# Designing a helical minibinder against an archaeal acylphosphatase

The target is an archaeal acylphosphatase, possibly one domain of a larger protein. Its site centres on a helical stretch near the C-terminus, flanked by loops.

Target sequence: MKARLVIEGNVQGVSYRAFVKQIARGLGIKGLVRNLEDVGVEIFCECTKEVLQNFVEMIDKKGDPKEVFSLNVEKINIYNEGEKGYMNPPEEFKTFDVDYGIELTSYQKEYLELQDKIILQCCLQGDC

Starting binder, 66 residues: NNEDRSEIKREAMRILRKGTDFIMRELRKQEKAKKKGEPDKAAERRLEELMEVLSKLAIIIAEKFQ

Predicted complex (target, then binder):
Amino acid sequence: MKARLVIEGNVQGVSYRAFVKQIARGLGIKGLVRNLEDVGVEIFCECTKEVLQNFVEMIDKKGDPKEVFSLNVEKINIYNEGEKGYMNPPEEFKTFDVDYGIELTSYQKEYLELQDKIILQCCLQGDC
Amino acid sequence: NNEDRSEIKREAMRILRKGTDFIMRELRKQEKAKKKGEPDKAAERRLEELMEVLSKLAIIIAEKFQ
């Protein structure tokens, strides 16, 4: 099944997309994650209903809402294919990737993923 | 002392985040220039060199503050 998720909270600039990618790939989910223009994160995914439920639970990360740089998911909106609020993804999926909003070389993509991974590791150790 | 290490670590993360934001802004500029048929190859090379430097710095910072 196909779904569109809209994640509200402090989820931009805090390595959330890299975290989502890691979880999605671990679950075998096809899709992509990207920042929305203003605030929030958008996820397009293709998986079973059971896998989707597990995915949603795993990406629902709570943090200190008073901290500007603390990852904190406030709300996850789920739009299944055929529901109001669903949107078709920009392309077909072969795996799960981050969409940075521009076309990137493999080197540029590896750079961005490295930065996100290092920041995420530090935040998970409680040092952010 | 632990408070000084934590403060230095927070500053290092801020620098990495700001550097990545700058890289993304420059990459967007280069994409727009390329779409107009006006790529700046020298600017592309300079940005790749900067990305390489920031990657090495990020790894060093991560190793120092494990």
């Amino acid at each position: 099944m196909k779904a569109r998720l809209v994640i509200e909270g402090n989820v931009q600039g805090v390595s959330y997309r890299a975290f989502v990618k890691q979880i999605a790939r671990g679950l075998g989910i096809k899709g992509l994650v990207r920042n929305l223009e203003d605030v929030g994160v958008e996820i397009f995914c293709e998986c079973t209903k059971e896998v989707l439920q597990n995915f949603v639970e795993m990406i629902d990360k709570k943090g200190d809402p008073k901290e500007v740089f603390s990852l904190n998911v406030e709300k996850i909106n789920i739009y299944n294919e055929g529901e109001k609020g669903y949107m078709n993804p920009p392309e077909e999926f072969k795996t799960f990737d981050v969409d940075y909003g521009i076309e990137l070389t493999s080197y540029q993509k590896e750079y961005l993923e490295l930065q996100d991974k290092i920041i995420l590791q530090c935040c998970l150790q409680g040092d952010c | 002392n632990n408070e000084d290490r934590s403060e230095i670590k927070r500053e290092a993360m801020r620098i990495l985040r700001k550097g990545t934001d700058f890289i993304m802004r420059e990459l967007r500029k280069q994409e727009k220039a390329k779409k107009k048929g006006e790529p700046d190859k020298a600017a592309e090379r300079r940005l790749e060199e900067l990305m390489e430097v920031l990657s090495k710095l990020a790894i060093i910072i991560a190793e120092k503050f494990q």

Every structure and binding outcome here is a computer prediction, not a measurement.

At the start, helix 1 of the binder supplies most contacts. Its K9 forms a salt bridge with target D127, M13 rests on target I119 and C122, and M24, L27, R28 and E31 gather around target I102. Binder I23 meets target Y111, as do M51 and L54 from helix 2. Each mutant is made from, and compared with, the best design so far, the incumbent. Mutations always name binder residues.

## The central face of helix 1

Computed against the starting design, L16V+L27A+R28V+Q66N is negative for binding. In the incumbent, L27 lies against target I102 and Q108, and R28 against I102, while L16 and Q66 only graze the target. The mutant has no reliable pose. All four side chains shrink, so lost packing is plausible, but no single mutation can be blamed.

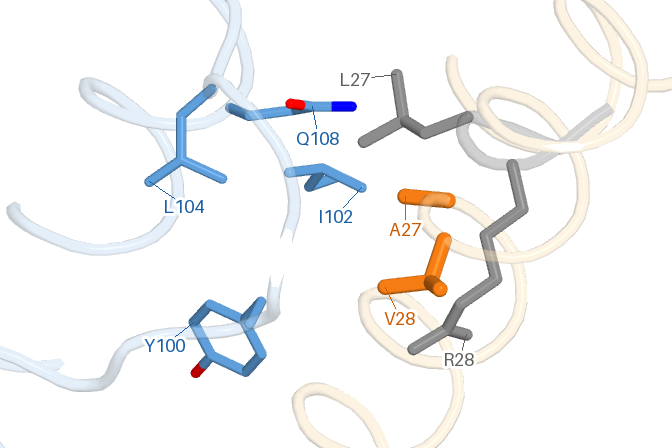
R28V and L27A near target Y100, I102, L104 and Q108, with old side chains gray, new ones orange and target residues blue. Here and below, any dashes link polar atoms that lie close in one sampled model; the text follows the consensus of the predictions, so the two can differ.

Relative to the incumbent, G19V seems in the model to disfavor complex formation. G19 just brushes target Y111, and with valine the binder cannot be placed confidently. A branched side chain may crowd a spot where glycine allows close approach.

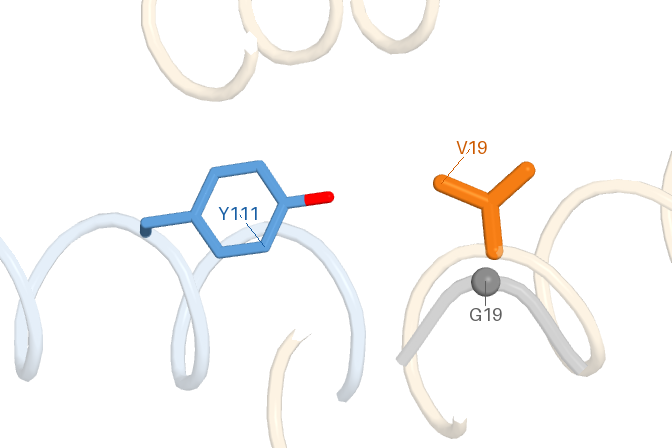
G19V beside target Y111.

From what the model says, R17Q likely has no effect on binding. Binder R17 skims target I119, and glutamine settles against it more fully without benefit. Positive charge appears dispensable here, though the incumbent keeps its arginine.

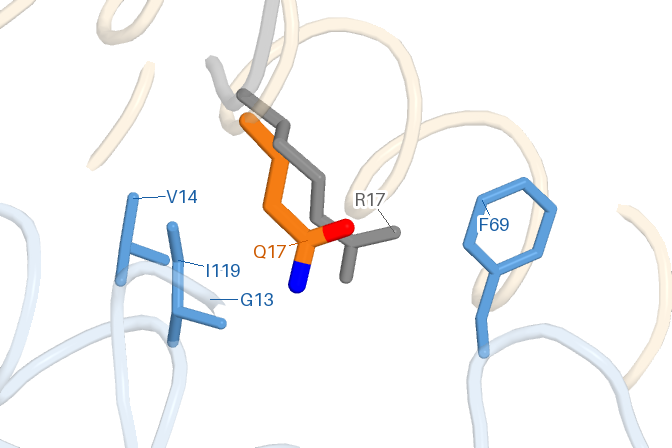
R17Q with target G13, V14, F69 and I119.

Mutant I23N+R28M+E48L+Q66S is predicted to be strongly affinity-lowering. Beforehand, I23 and R28 rest on target Y111 and I102, while E48 in helix 2 and the terminal Q66 graze target Y107 and Q125. Afterwards, no dependable pose emerges. Putting polar asparagine against an aromatic ring may cost hydrophobic packing, but that mutation is not isolated.

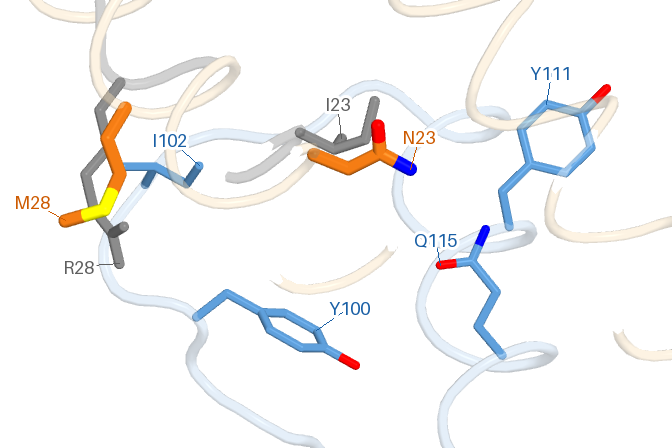
R28M and I23N near target Y100, I102, Y111 and Q115.

D21N is likely an improvement in computed binding. D21 has no steady partner, whereas asparagine lightly touches G13 in a target loop. The swap keeps the size, removes a negative charge and adds a hydrogen-bond donor, which may suit the loop's backbone. D21N is carried forward.

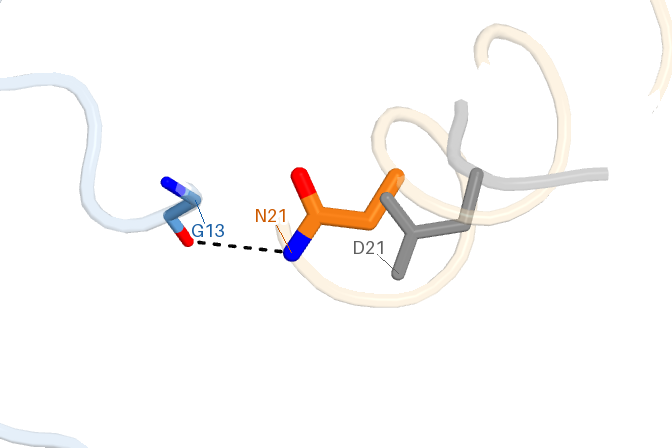
D21N beside target G13.

## The target's loops and the interface rim

Here F65N is expected to keep binding steady. At the end of helix 2, phenylalanine grazes target Q125; asparagine also brushes target C122 and D127, while binder K9 loses its packing against C122. The ring seems to contribute little, and the incumbent stays.

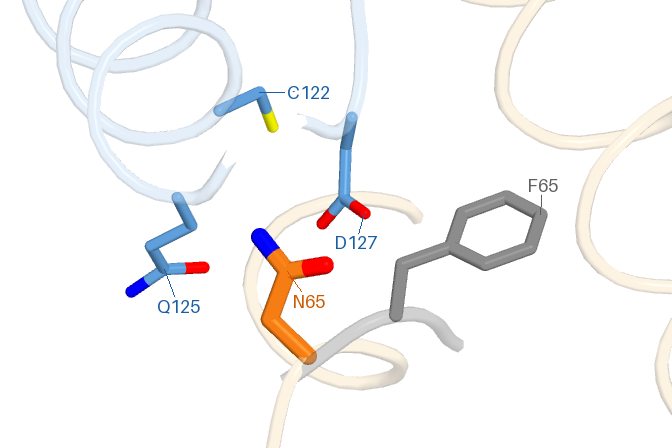
F65N with target C122, Q125 and D127.

Computed against the incumbent, N21Y is negative for binding. The light contact with target G13 disappears, and tyrosine finds no stable replacement. With aspartate also ranking below asparagine, this position appears to prefer a small, neutral amide.

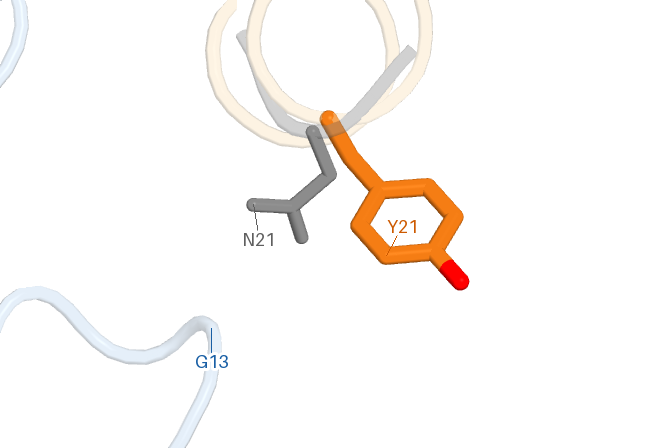
N21Y beside target G13.

Relative to the incumbent, R17E seems to disfavor the modelled complex. Binder R17 now leans on target I119, whereas glutamate only skims target G13, V14 and I119. Contacts shift elsewhere: among other gains, binder T20 hydrogen-bonds to target Y111, but K9 and A62 lose packing against target C122 and I118. Since glutamine is tolerated, negative charge beside a nonpolar patch is the probable liability.

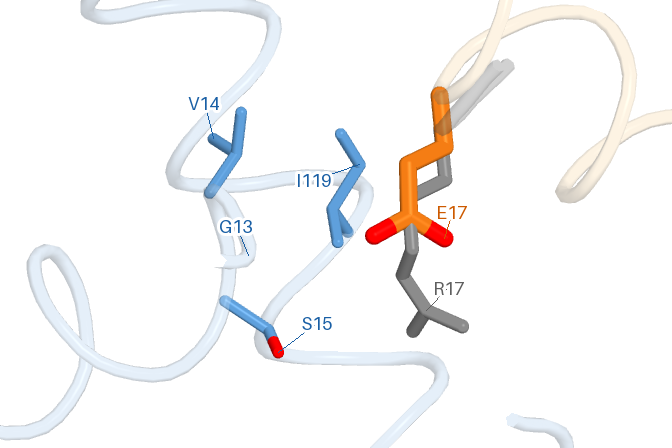
R17E with target G13, V14, S15 and I119.

According to the model, R10L likely leaves binding unchanged. Early in helix 1, arginine grazes target D127, while leucine sits against target C128. Binder M13 and L16 also gain packing, on target C128 and I119. The contacts do not explain why this brings no benefit, and R10 stays.

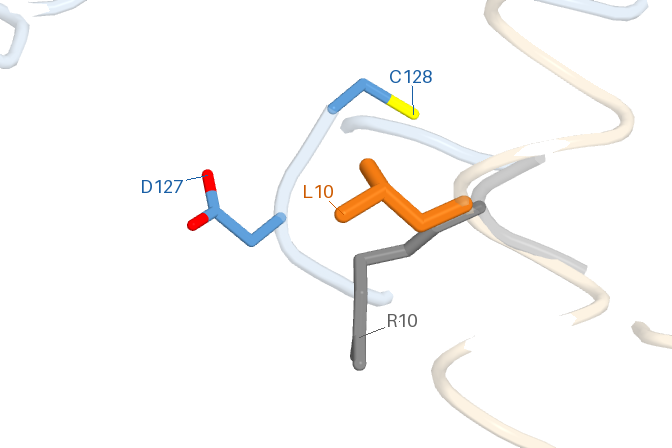
R10L near target D127 and C128.

Mutant E26Q is predicted to be affinity-preserving. Neither side chain at this helix 1 position holds a steady target contact, which probably explains the indifference. The mutation is not kept.

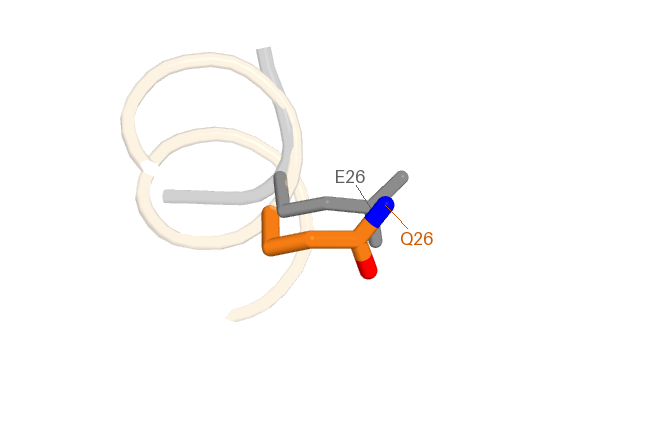
E26Q, with no target residue close enough to draw.

R17A is likely a major setback for predicted binding. Arginine lies against target I119, and the alanine mutant yields no trustworthy pose. Taken with glutamine and glutamate, this suggests that binder position 17 needs enough length to reach the patch, without a negative charge.

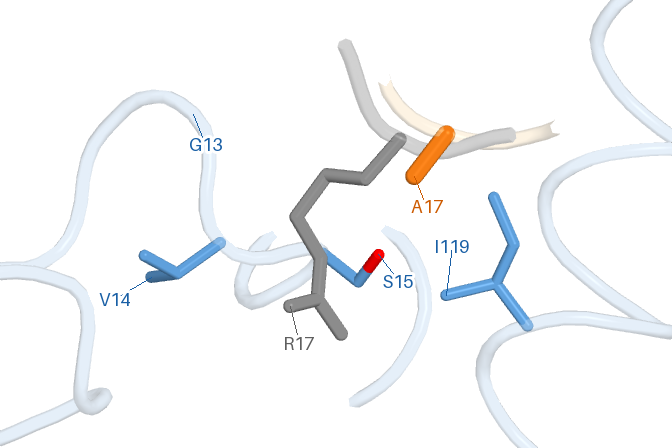
R17A with target G13, V14, S15 and I119.

## The patches around target Y100 and F69

Here M24E raises predicted binding. Methionine, in helix 1, contacts target Y100, I102 and L112. Glutamate keeps Y100 and L112 and adds a salt bridge to the target's own R17, so its methylene groups apparently supply packing while its tip pairs with the charge.

Elsewhere, binder L16 and R17 gain packing on target I119 and F69, and T20 hydrogen-bonds to target Q115. In helix 2, L54 and A62 lose their hold on target Y111 and I118. The incumbent becomes D21N+M24E.

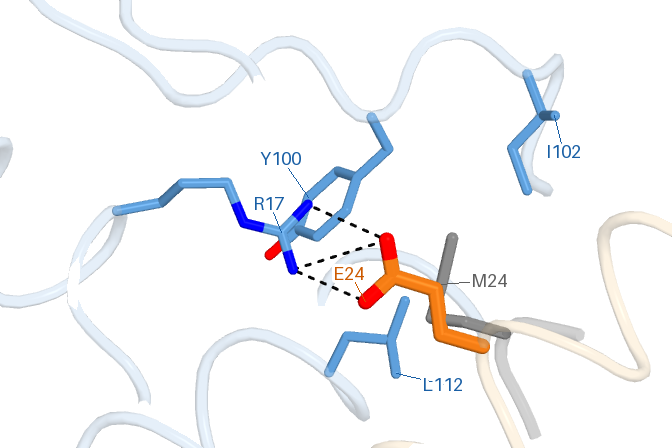
M24E among target R17, Y100, I102 and L112.

Computed against this incumbent, R17L+E24I+L50W+S55Q is strongly negative for binding. Isoleucine retains packing with target Y100 and L112 but cannot form the salt bridge, and binder position 17 trades target F69 for I119. In helix 2, W50 finds no steady partner, while Q55 settles on target Y111. Binder N21 also loses a hydrogen bond that it makes, in the incumbent, to the backbone of target G13. The lost polar contacts are plausible causes, although the four effects cannot be separated.

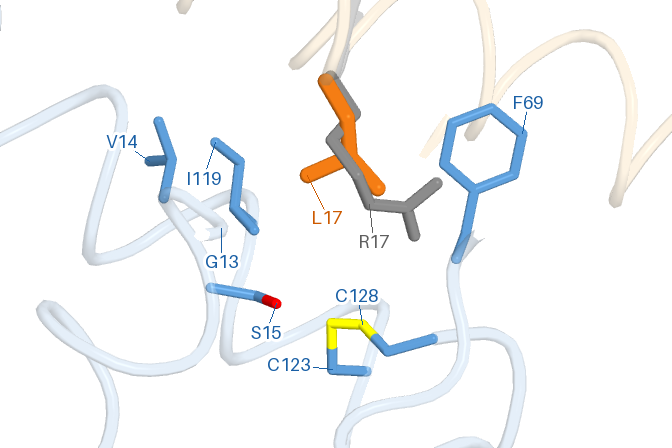
R17L near target V14, F69 and I119.

Relative to the incumbent, R10M+R17M+M51F+A62V seems to strongly disfavor complex formation in the model. Yet each new side chain adds packing. M10 reaches target V68, M17 adds target V14 and I119 to F69, and V62 meets target I118. F51 adds target Q108 but lacks the backbone hydrogen bond from M51 to target Y111. The bond from binder T20 to target Q115 also goes, as does the packing of K18 and E24 on target F69 and L112. Extra nonpolar contact may not repay these losses.

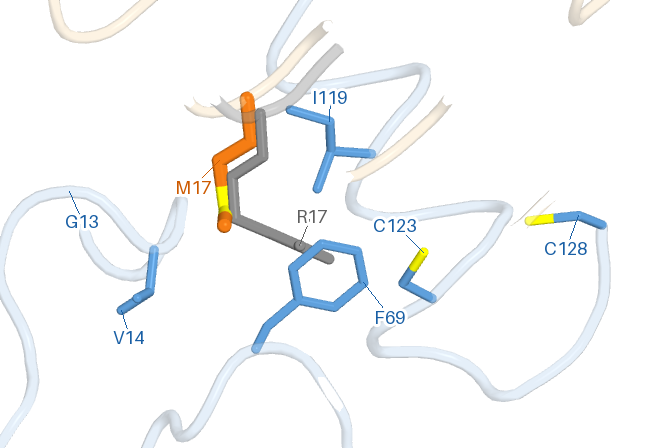
R17M near target V14, F69 and I119.

From what the model says, R10Y+R17Y+L27F+Q66I likely enhances binding. Where R10 grazes target D127, Y10 lies against target E67 and hydrogen-bonds to it. Y17 keeps target F69 and adds V14 and I119, while F27 keeps target L104 and Q108 and adds L112. At the binder's tail, I66 turns a glancing touch on target Q125 into packing with Q121, C122 and Q125.

Binder K9 also gains a hydrogen bond to the backbone of target C122, and M13 and A58 pick up target C128 and I118. The gain may come from broader packing with the polar contacts intact, but credit belongs to the set. All four mutations are carried forward.

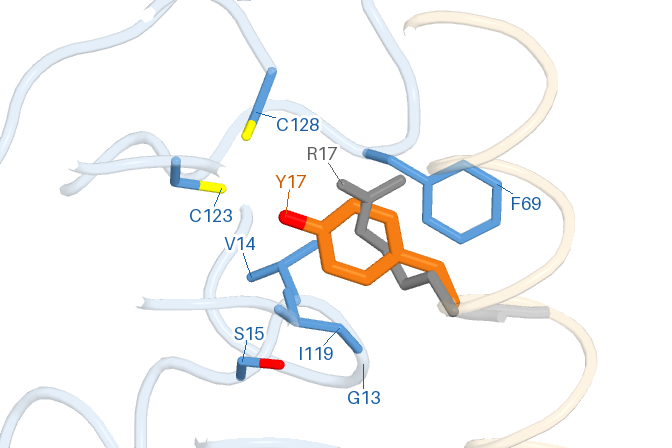
R17Y near target V14, F69 and I119.

Mutant E24Y is predicted to be sharply affinity-lowering. Tyrosine still contacts target Y100 and L112, and even hydrogen-bonds to the Y100 backbone, but the salt bridge with target R17 is gone. Binder K9 loses its bond to target C122, and M13 and Y17 lose target C128 and V14. This single mutation supports the value of the charge pair, although the bulky ring may also displace the helix.

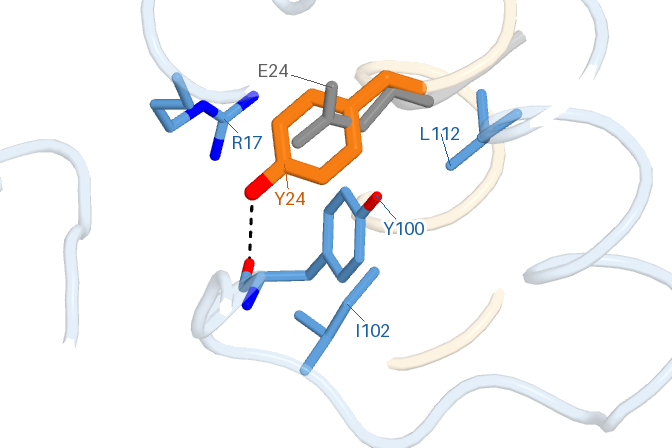
E24Y among target R17, Y100, I102 and L112.

## The interface as a whole

The best design is R10Y+R17Y+D21N+M24E+L27F+Q66I. Its predicted binding is far better than the starting design's, and its interface is modelled with confidence.

Final sequence: NNEDRSEIKYEAMRILYKGTNFIEREFRKQEKAKKKGEPDKAAERRLEELMEVLSKLAIIIAEKFI

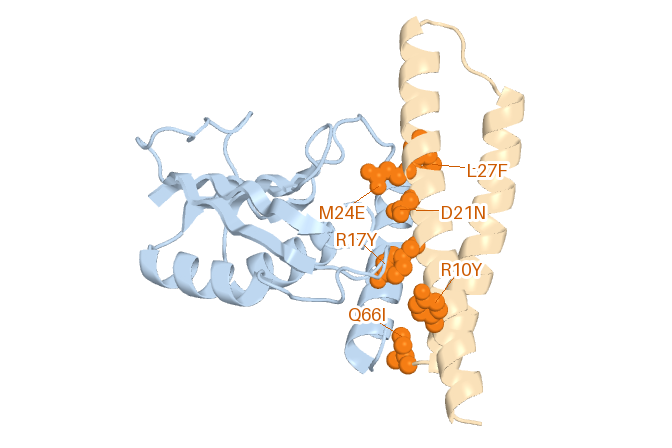
The final complex, with the target pale blue, the binder pale orange and side chains that differ from the start as orange spheres.

The predictions favor a binder whose first helix carries the interface, with polar contacts set among hydrophobic ones. The best-isolated preferences are glutamate at binder position 24, paired with target R17, and asparagine at 21, beside target G13. Binder position 17 appears to need a substantial side chain near target V14, F69 and I119. Tyrosine there is favored as part of a set with aromatics at 10 and 27 and isoleucine at 66.

Retained binder residues complete the surface: nonpolar M13 and L16 on target I119, I23 and M51 on target Y111, hydrogen-bonding T20 at target Q115, and the long side chains of R28 and E31 on target I102.

The predictions disfavor alanine or glutamate at binder position 17, valine at 19, and tyrosine at 21 or 24. More tentatively, they argue against shortening several interface side chains together, or adding hydrophobic contact at the expense of the salt bridge and hydrogen bonds.